Client: I have a 92-residue minibinder against a DUF2059 domain-containing protein. How does it sit?

Target: MPSNEAIAQGQTPSPLASSTQVENPASLAKLALIRRFMKAIGLQDKLDTGSFLERYAVPGGPMWTISSGQTLSETLIGGFEKRMTALRDAYAQHRAEYQEAYENHLNWEFTEAELAEIVGFLERPVGQHYLDGRWRMAAYVGTNTEDLEARILAEAQANFRK

Starting binder: MSKPSKIIIIDVDKITLEEFIELYSKAMKTGDWAIVAEINGEDGDKKPPKDLKPKRDKKNGKRKPRYFFMGKEYDSIFEFLKAIVKELKKRR

Backbone model:
Amino acid sequence: MPSNEAIAQGQTPSPLASSTQVENPASLAKLALIRRFMKAIGLQDKLDTGSFLERYAVPGGPMWTISSGQTLSETLIGGFEKRMTALRDAYAQHRAEYQEAYENHLNWEFTEAELAEIVGFLERPVGQHYLDGRWRMAAYVGTNTEDLEARILAEAQANFRK
Amino acid sequence: MSKPSKIIIIDVDKITLEEFIELYSKAMKTGDWAIVAEINGEDGDKKPPKDLKPKRDKKNGKRKPRYFFMGKEYDSIFEFLKAIVKELKKRR
């Protein structure tokens, strides 16, 4: 069976590919670019605070035992902030593991030159607008085309029944 | 044309946690609800229009509930509850 040596990935990692196999460590310059990238896309703020985990502290979520008869306001004052604090404190002990996981992946995913180009774009106002605009465009188009989607479905159903 | 959102007004000092969880669960299943929170029924702020339409979740495109408190819309249940906690603490 011919092996594609350009595919060189014919060297198969062990079946339990170790998380200790790190691609070449990032140079200091590349690591600086990785960190600027994470900041520019808003990821660093989430990692600094653990905000991506906050859904666990929402009332009715996994950190709650429902207490009969308490009002929402009593519950929020008496328990929401305590659960948020407990979650943030626990996360703080593991923050470095998340930081390392993202930094290691970015080091593997991009070259230093690619990161320099991407970061240079994302740090400009137009780059920030792009990040926000992509998201808003998807939301607006979905809303603006609901009637169109309904018409397409009706036409398809009519055609199918023929 | 999409139907307007169902506007549900809650008084955080009267609704129980259990009632709120049930309401939130229903709102999440349909995505057609707008939940408006008031403190002690005396918000005084502008209410959303009666013809308000559902919004879609940025991540998956599905309809999601809309959350209003003190004349401001919040993008998530978490930010909505945080705003309510902040105001409750301010008033106490």

Consultant: Every structure and outcome here is a computed prediction, untested by experiment. The binder's first helix and the loop before it lie along target residues 66 to 75, with backbone hydrogen bonds to Q70, L72 and S73. Its second helix covers a largely hydrophobic patch including target V58, P59, L76, I77 and F80. From another loop, binder R56 and R63 form salt bridges with target E146.

Client: Gain, loss or no change from F78I?

Consultant: A large predicted gain. In the binder's second helix, F78 lies against target E54, F80 and M84. Isoleucine keeps E54 and reaches V58, while binder K82 picks up a salt bridge to E54. The smaller, branched side chain may let the helix settle more comfortably. This becomes the parent, the design that new mutations build on.

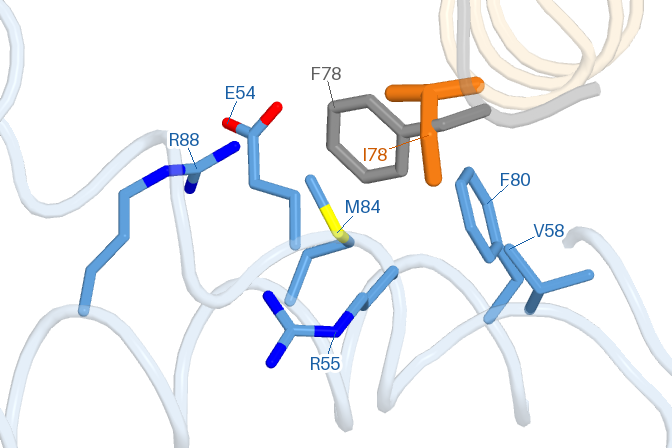
F78I near target E54, V58, F80 and M84, with the old side chain gray, the new one orange and target residues blue. Here and below, any dashes link polar atoms that lie close in one sampled model; the discussion ignores those that don't recur across predictions.

Client: How would you label T16L: beneficial, detrimental or neutral?

Consultant: Neutral, by prediction. Just before the binder's first helix, T16 only grazes the target loop from G69 to L72. Leucine rests against G69, but a glycine offers little surface to bury, which may be why nothing is gained. We keep T16.

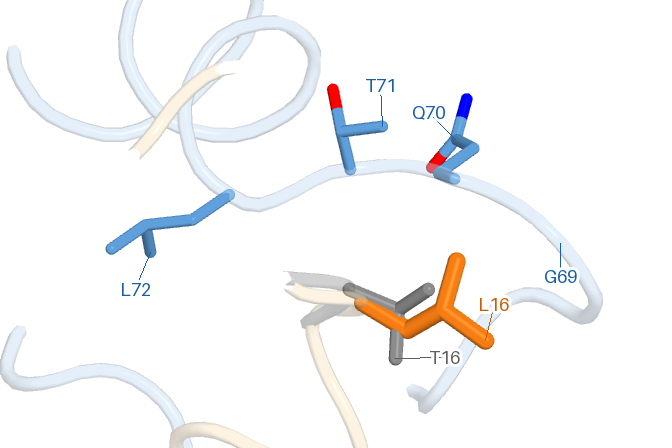
T16L beside target G69, Q70, T71 and L72.

Client: Is the E18K+F20L+I21L variant a stronger binder?

Consultant: No, it's predicted to be weaker. All three sit in the binder's first helix. K18 loosens the contact with target S68, L20 still meets L72, and L21 keeps G60 but loses P59. The helix seems to fit less closely, though no single mutation can be blamed. The parent stays.

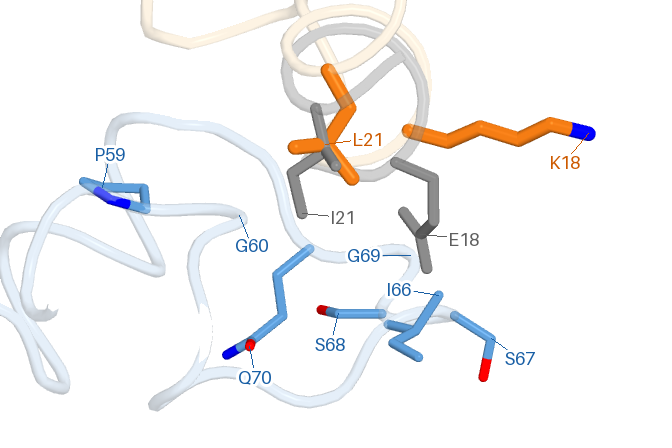
I21L and E18K near target P59, G60, I66 and S68.

Client: Should I prioritize R56K when choosing which binders to make?

Consultant: No, expected binding falls. The binder's loop residue R56 lies against target A139 and G142, hydrogen bonds to the G142 backbone and pairs with E146. Lysine holds none of these steadily. The charge is unchanged, so arginine's reach and broad hydrogen-bonding head probably matter. R56 stays.

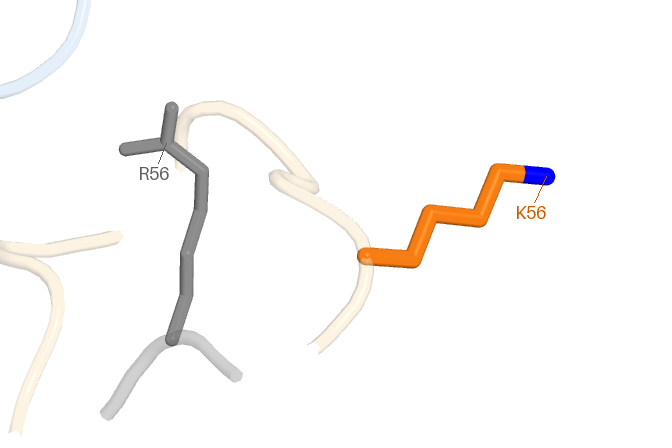
R56K, with the old binder overlaid on the new pose and no target residue close enough to draw.

Client: Is E18Y+K53N+K82V a gain, a loss or no change?

Consultant: A predicted loss. Y18 gives up target S68, and binder position 53 has no lasting contact either way. In the second helix, valine at 82 touches target F80 and removes a positive charge near R88, but sacrifices the E54 salt bridge. The lost contacts may outweigh the new ones, and we set the trio aside.

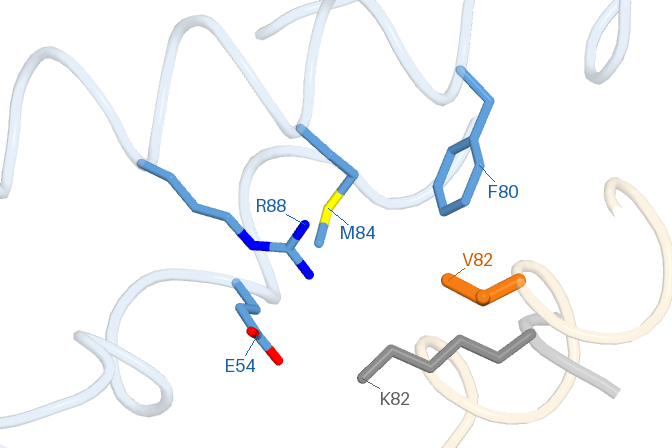
K82V among target E54, F80, M84 and R88.

Client: Which label fits K14M?

Consultant: Neutral in the predictions. Lysine and methionine at this binder loop position both just brush target T71, so a more hydrophobic side chain apparently has little to work with. The parent is unchanged.

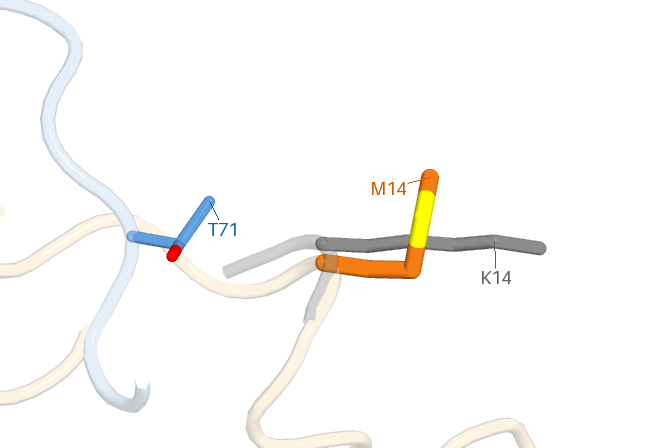
K14M next to target T71.

Client: Does L81K+L88A+K89M bind more strongly?

Consultant: No, it's predicted to be far weaker, with no reliable bound arrangement. In the parent's second helix, L81 sits against target P59, L76 and F80, L88 against S73 and I77, and K89 pairs with E81. The mutations put a charge on a hydrophobic patch, shorten a packing residue and remove a salt bridge. Any could contribute, and none is kept.

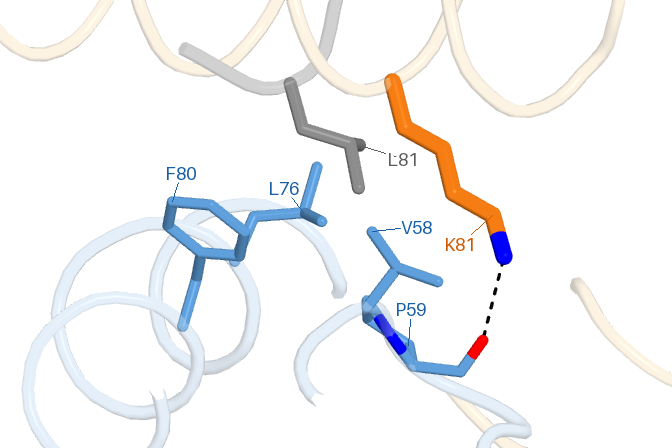
L81K with target V58, P59, L76 and F80.

Client: Should K89Q be a priority?

Consultant: No particular reason; predicted binding is about the same. Glutamine loses the salt bridge to target E81 and only skims that residue. This pairing, near the end of the binder's helix, therefore seems dispensable. We stay with K89.

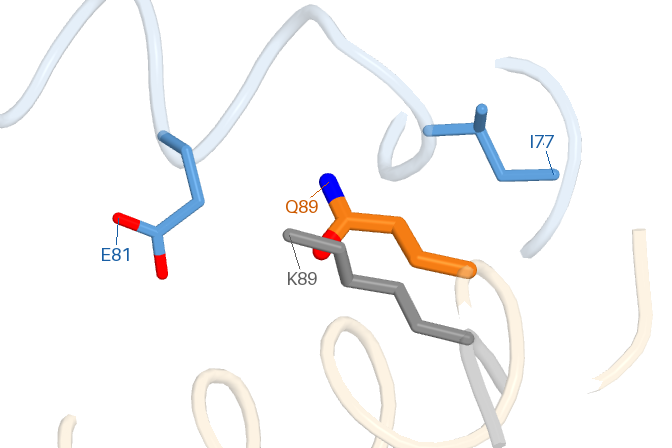
K89Q near target I77 and E81.

Client: Gain, loss or no change from D13N+E18Q+L88E?

Consultant: A modelled loss. Binder N13 preserves the hydrogen bond to target S73, while Q18 leaves S68. E88 still touches target I77 but loses S73, and binder V12 loses its L72 packing and a hydrogen bond to S73. A charge beside hydrophobic I77 could unsettle this corner, but its effect isn't isolated. The parent stands.

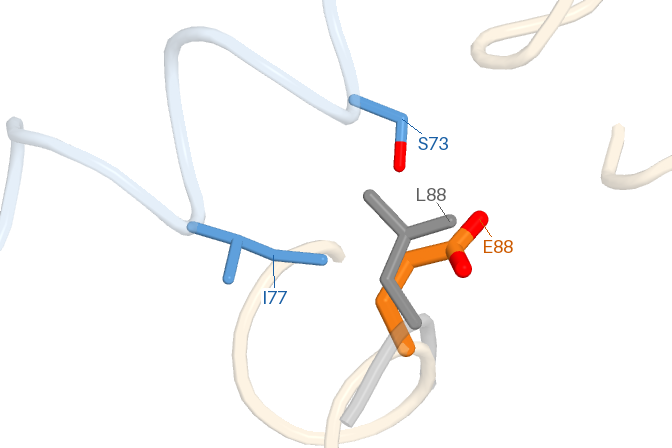
L88E beside target S73 and I77.

Client: Is D57E+K82F+K89R beneficial, detrimental or neutral?

Consultant: Predicted neutral. Binder F82 trades the salt bridge with target E54 for packing against F80, E81 and M84. R89 keeps the E81 pairing and hydrogen bonds to the I77 backbone, while E57 grazes W135. Meanwhile, binder R56 loses its hydrogen bond to target G142. Gains and losses may cancel, and nothing carries forward.

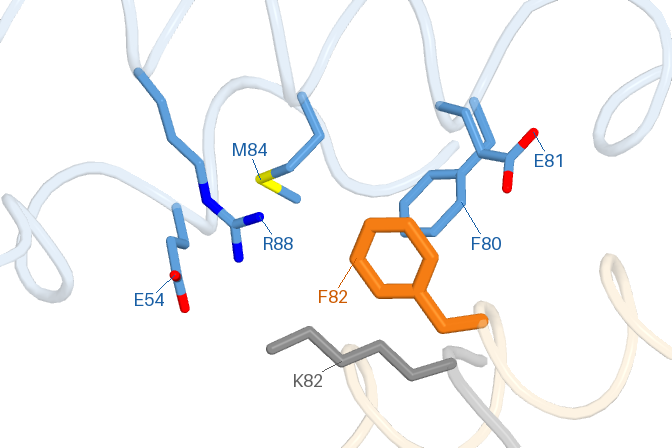
K82F among target E54, F80, E81, M84 and R88.

Client: Is F20L on its own a stronger binder?

Consultant: No, it's computed to be far weaker. Both side chains meet target L72, so the contacts don't explain the drop. The ring may fill the space better or support the binder's own fold. Oddly, the earlier combination containing F20L suffers less, a reminder that effects needn't add up. F20 stays.

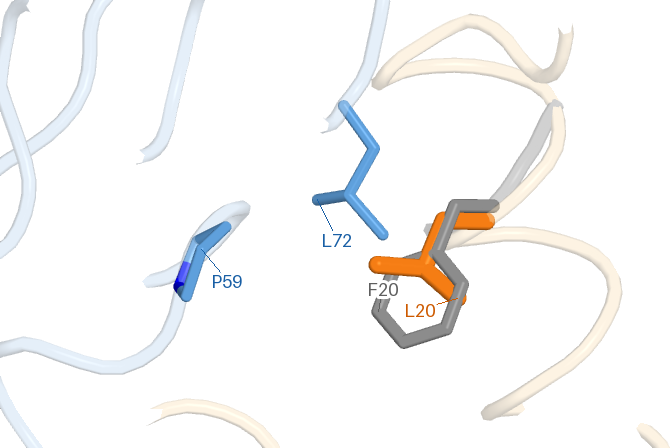
F20L near target P59 and L72.

Client: Should I prioritize R92Q?

Consultant: There's no particular reason, as expected binding hardly moves. R92, the binder's C-terminal residue, has no steady contact in this parent, and glutamine merely brushes target I77. The tail seems to contribute little, and this round leaves the parent alone.

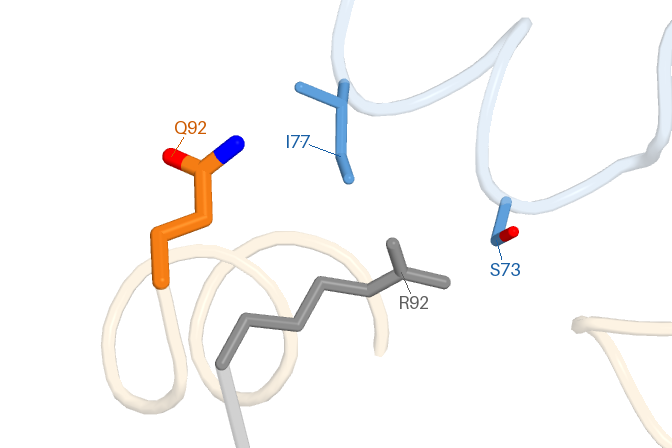
R92Q near target S73 and I77.

Client: Does K82Y bring a gain, a loss or no change?

Consultant: A predicted gain. Tyrosine gives up the salt bridge to target E54, but removes the like charge near R88 and lies across F80, E81 and M84. Binder F20 and Y24 also gain contact with target P59. A ring with a polar tip plausibly suits this hydrophobic patch with charged edges. Phenylalanine reaches the same residues without a gain, but comes with other mutations, so we can't credit the hydroxyl for certain. K82Y joins F78I in the parent.

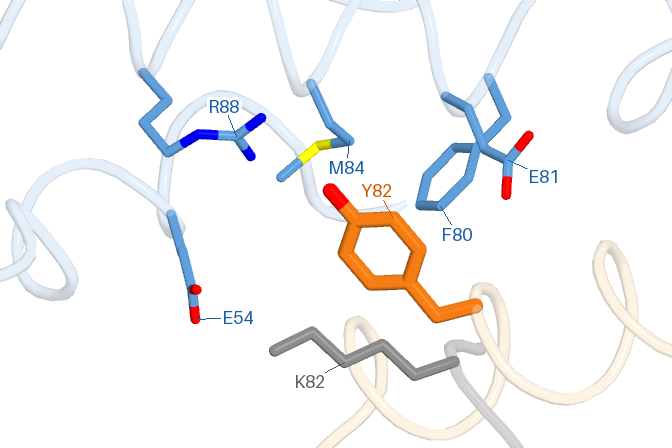
K82Y among target E54, F80, E81, M84 and R88.

Client: What label does G61S get?

Consultant: Detrimental, by prediction. G61, in a binder loop, lightly touches target A139. Serine makes no steady contact, and binder R56 loses its packing against target T143. Glycine may permit a backbone turn that positions this loop, so we keep it.

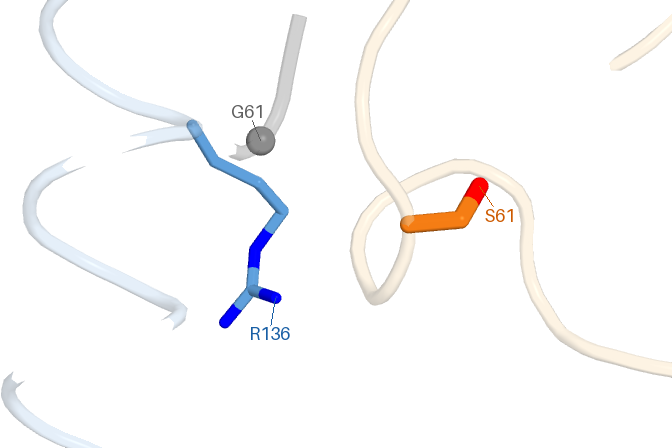
G61S near target R136, with the old binder overlaid on the new pose.

Client: Is the K89P variant stronger?

Consultant: No, its predicted binding is far weaker. The salt bridge to target E81 goes, but glutamine loses that at little cost. More likely, proline, which lacks a backbone NH, distorts the second helix. The changes spread: binder L17, F20 and Y24 lose contact with target W64, P59 and V58, respectively. K89 stays.

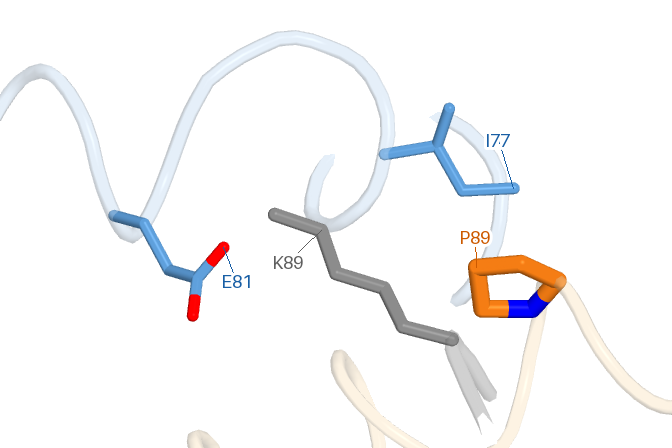
K89P near target I77 and E81.

Client: Should I move F20D+I21M+L81N up my list?

Consultant: No, move it down; modelled binding falls. All three binder positions lose contact with target P59, and N81 also loses W64, though it keeps L76 and F80. Aspartate and asparagine seem poor partners for this nonpolar surface, but the individual costs can't be separated. We keep the parent.

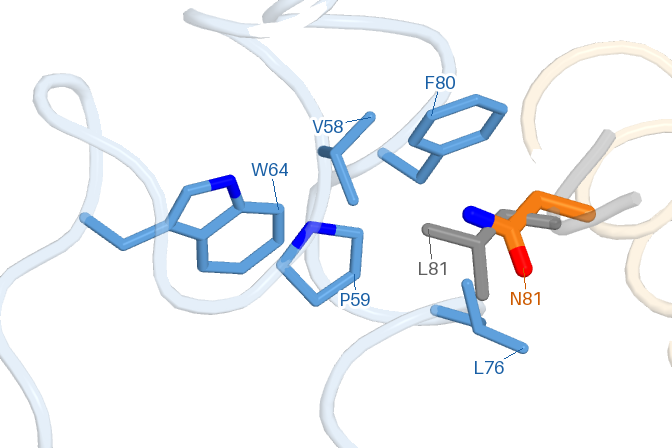
L81N with target V58, P59, W64, L76 and F80.

Client: Gain, loss or no change from L17F+K59E+R92Q?

Consultant: A predicted gain. In the binder's first helix, F17 keeps target W64, T75 and the backbone bond to Q70, and trades I66 for P59 and L72. In the loop, E59 forms a salt bridge with target K46, which lysine only grazes. Q92 loosens contact with target I77. Since R92Q alone is neutral on an earlier parent, the larger ring or the matched charge probably drives the gain, though neither is tested alone. All three carry forward.

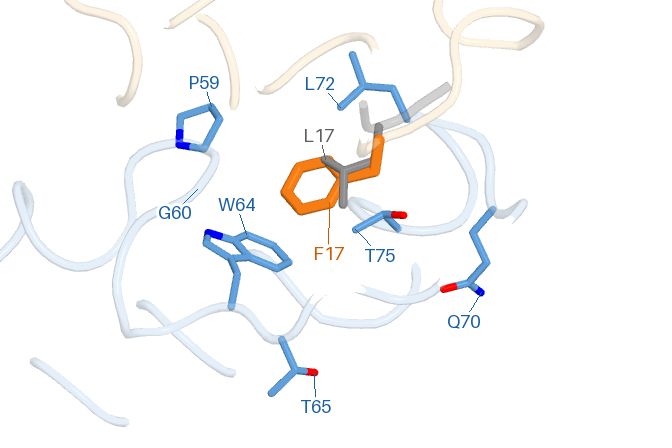
L17F among target P59, W64, Q70, L72 and T75.

Client: Which design comes out best overall?

Consultant: That one, carrying L17F+K59E+F78I+K82Y+R92Q. It is predicted to bind far better than the start, with a confidently modelled interface in which binder Y82 also hydrogen bonds to target R88.

Final binder: MSKPSKIIIIDVDKITFEEFIELYSKAMKTGDWAIVAEINGEDGDKKPPKDLKPKRDKENGKRKPRYFFMGKEYDSIIEFLYAIVKELKKRQ

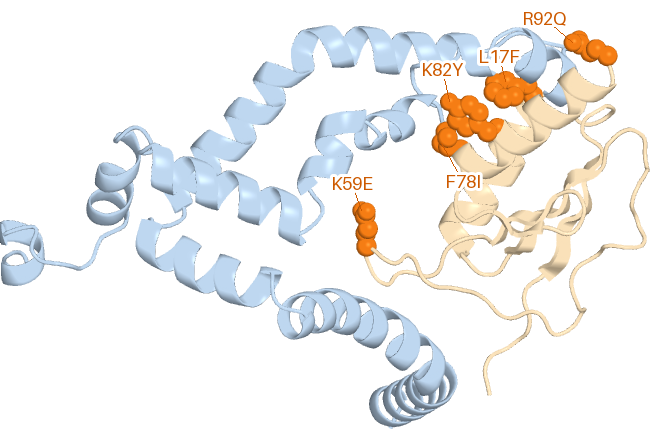
The whole final complex, with the target pale blue, the binder pale orange and side chains that differ from the start as orange spheres.

Client: So what does this target want from a binder?

Consultant: The predictions favor well-fitted hydrophobic side chains from both helices around target V58, P59, L72, L76 and F80. On the binder, the clearest preferences are isoleucine over phenylalanine at 78, phenylalanine over leucine at 20, and tyrosine over lysine at 82. F17, I21, L81 and L88 complete that surface, though their evidence comes from combined mutations.

Around it, the favored design keeps backbone hydrogen bonds from binder 12, 15 and 17 to target S73, L72 and Q70. It has arginine at 56 facing target E146, glycine at 61 and, less certainly, glutamate at 59 facing target K46. Binder positions 14, 16 and 92 tolerate the substitutions tried, as 89 does glutamine.

The predictions argue against proline at 89, lysine at 56, serine at 61 and, more tentatively, charged or polar side chains at 20, 81 and 88.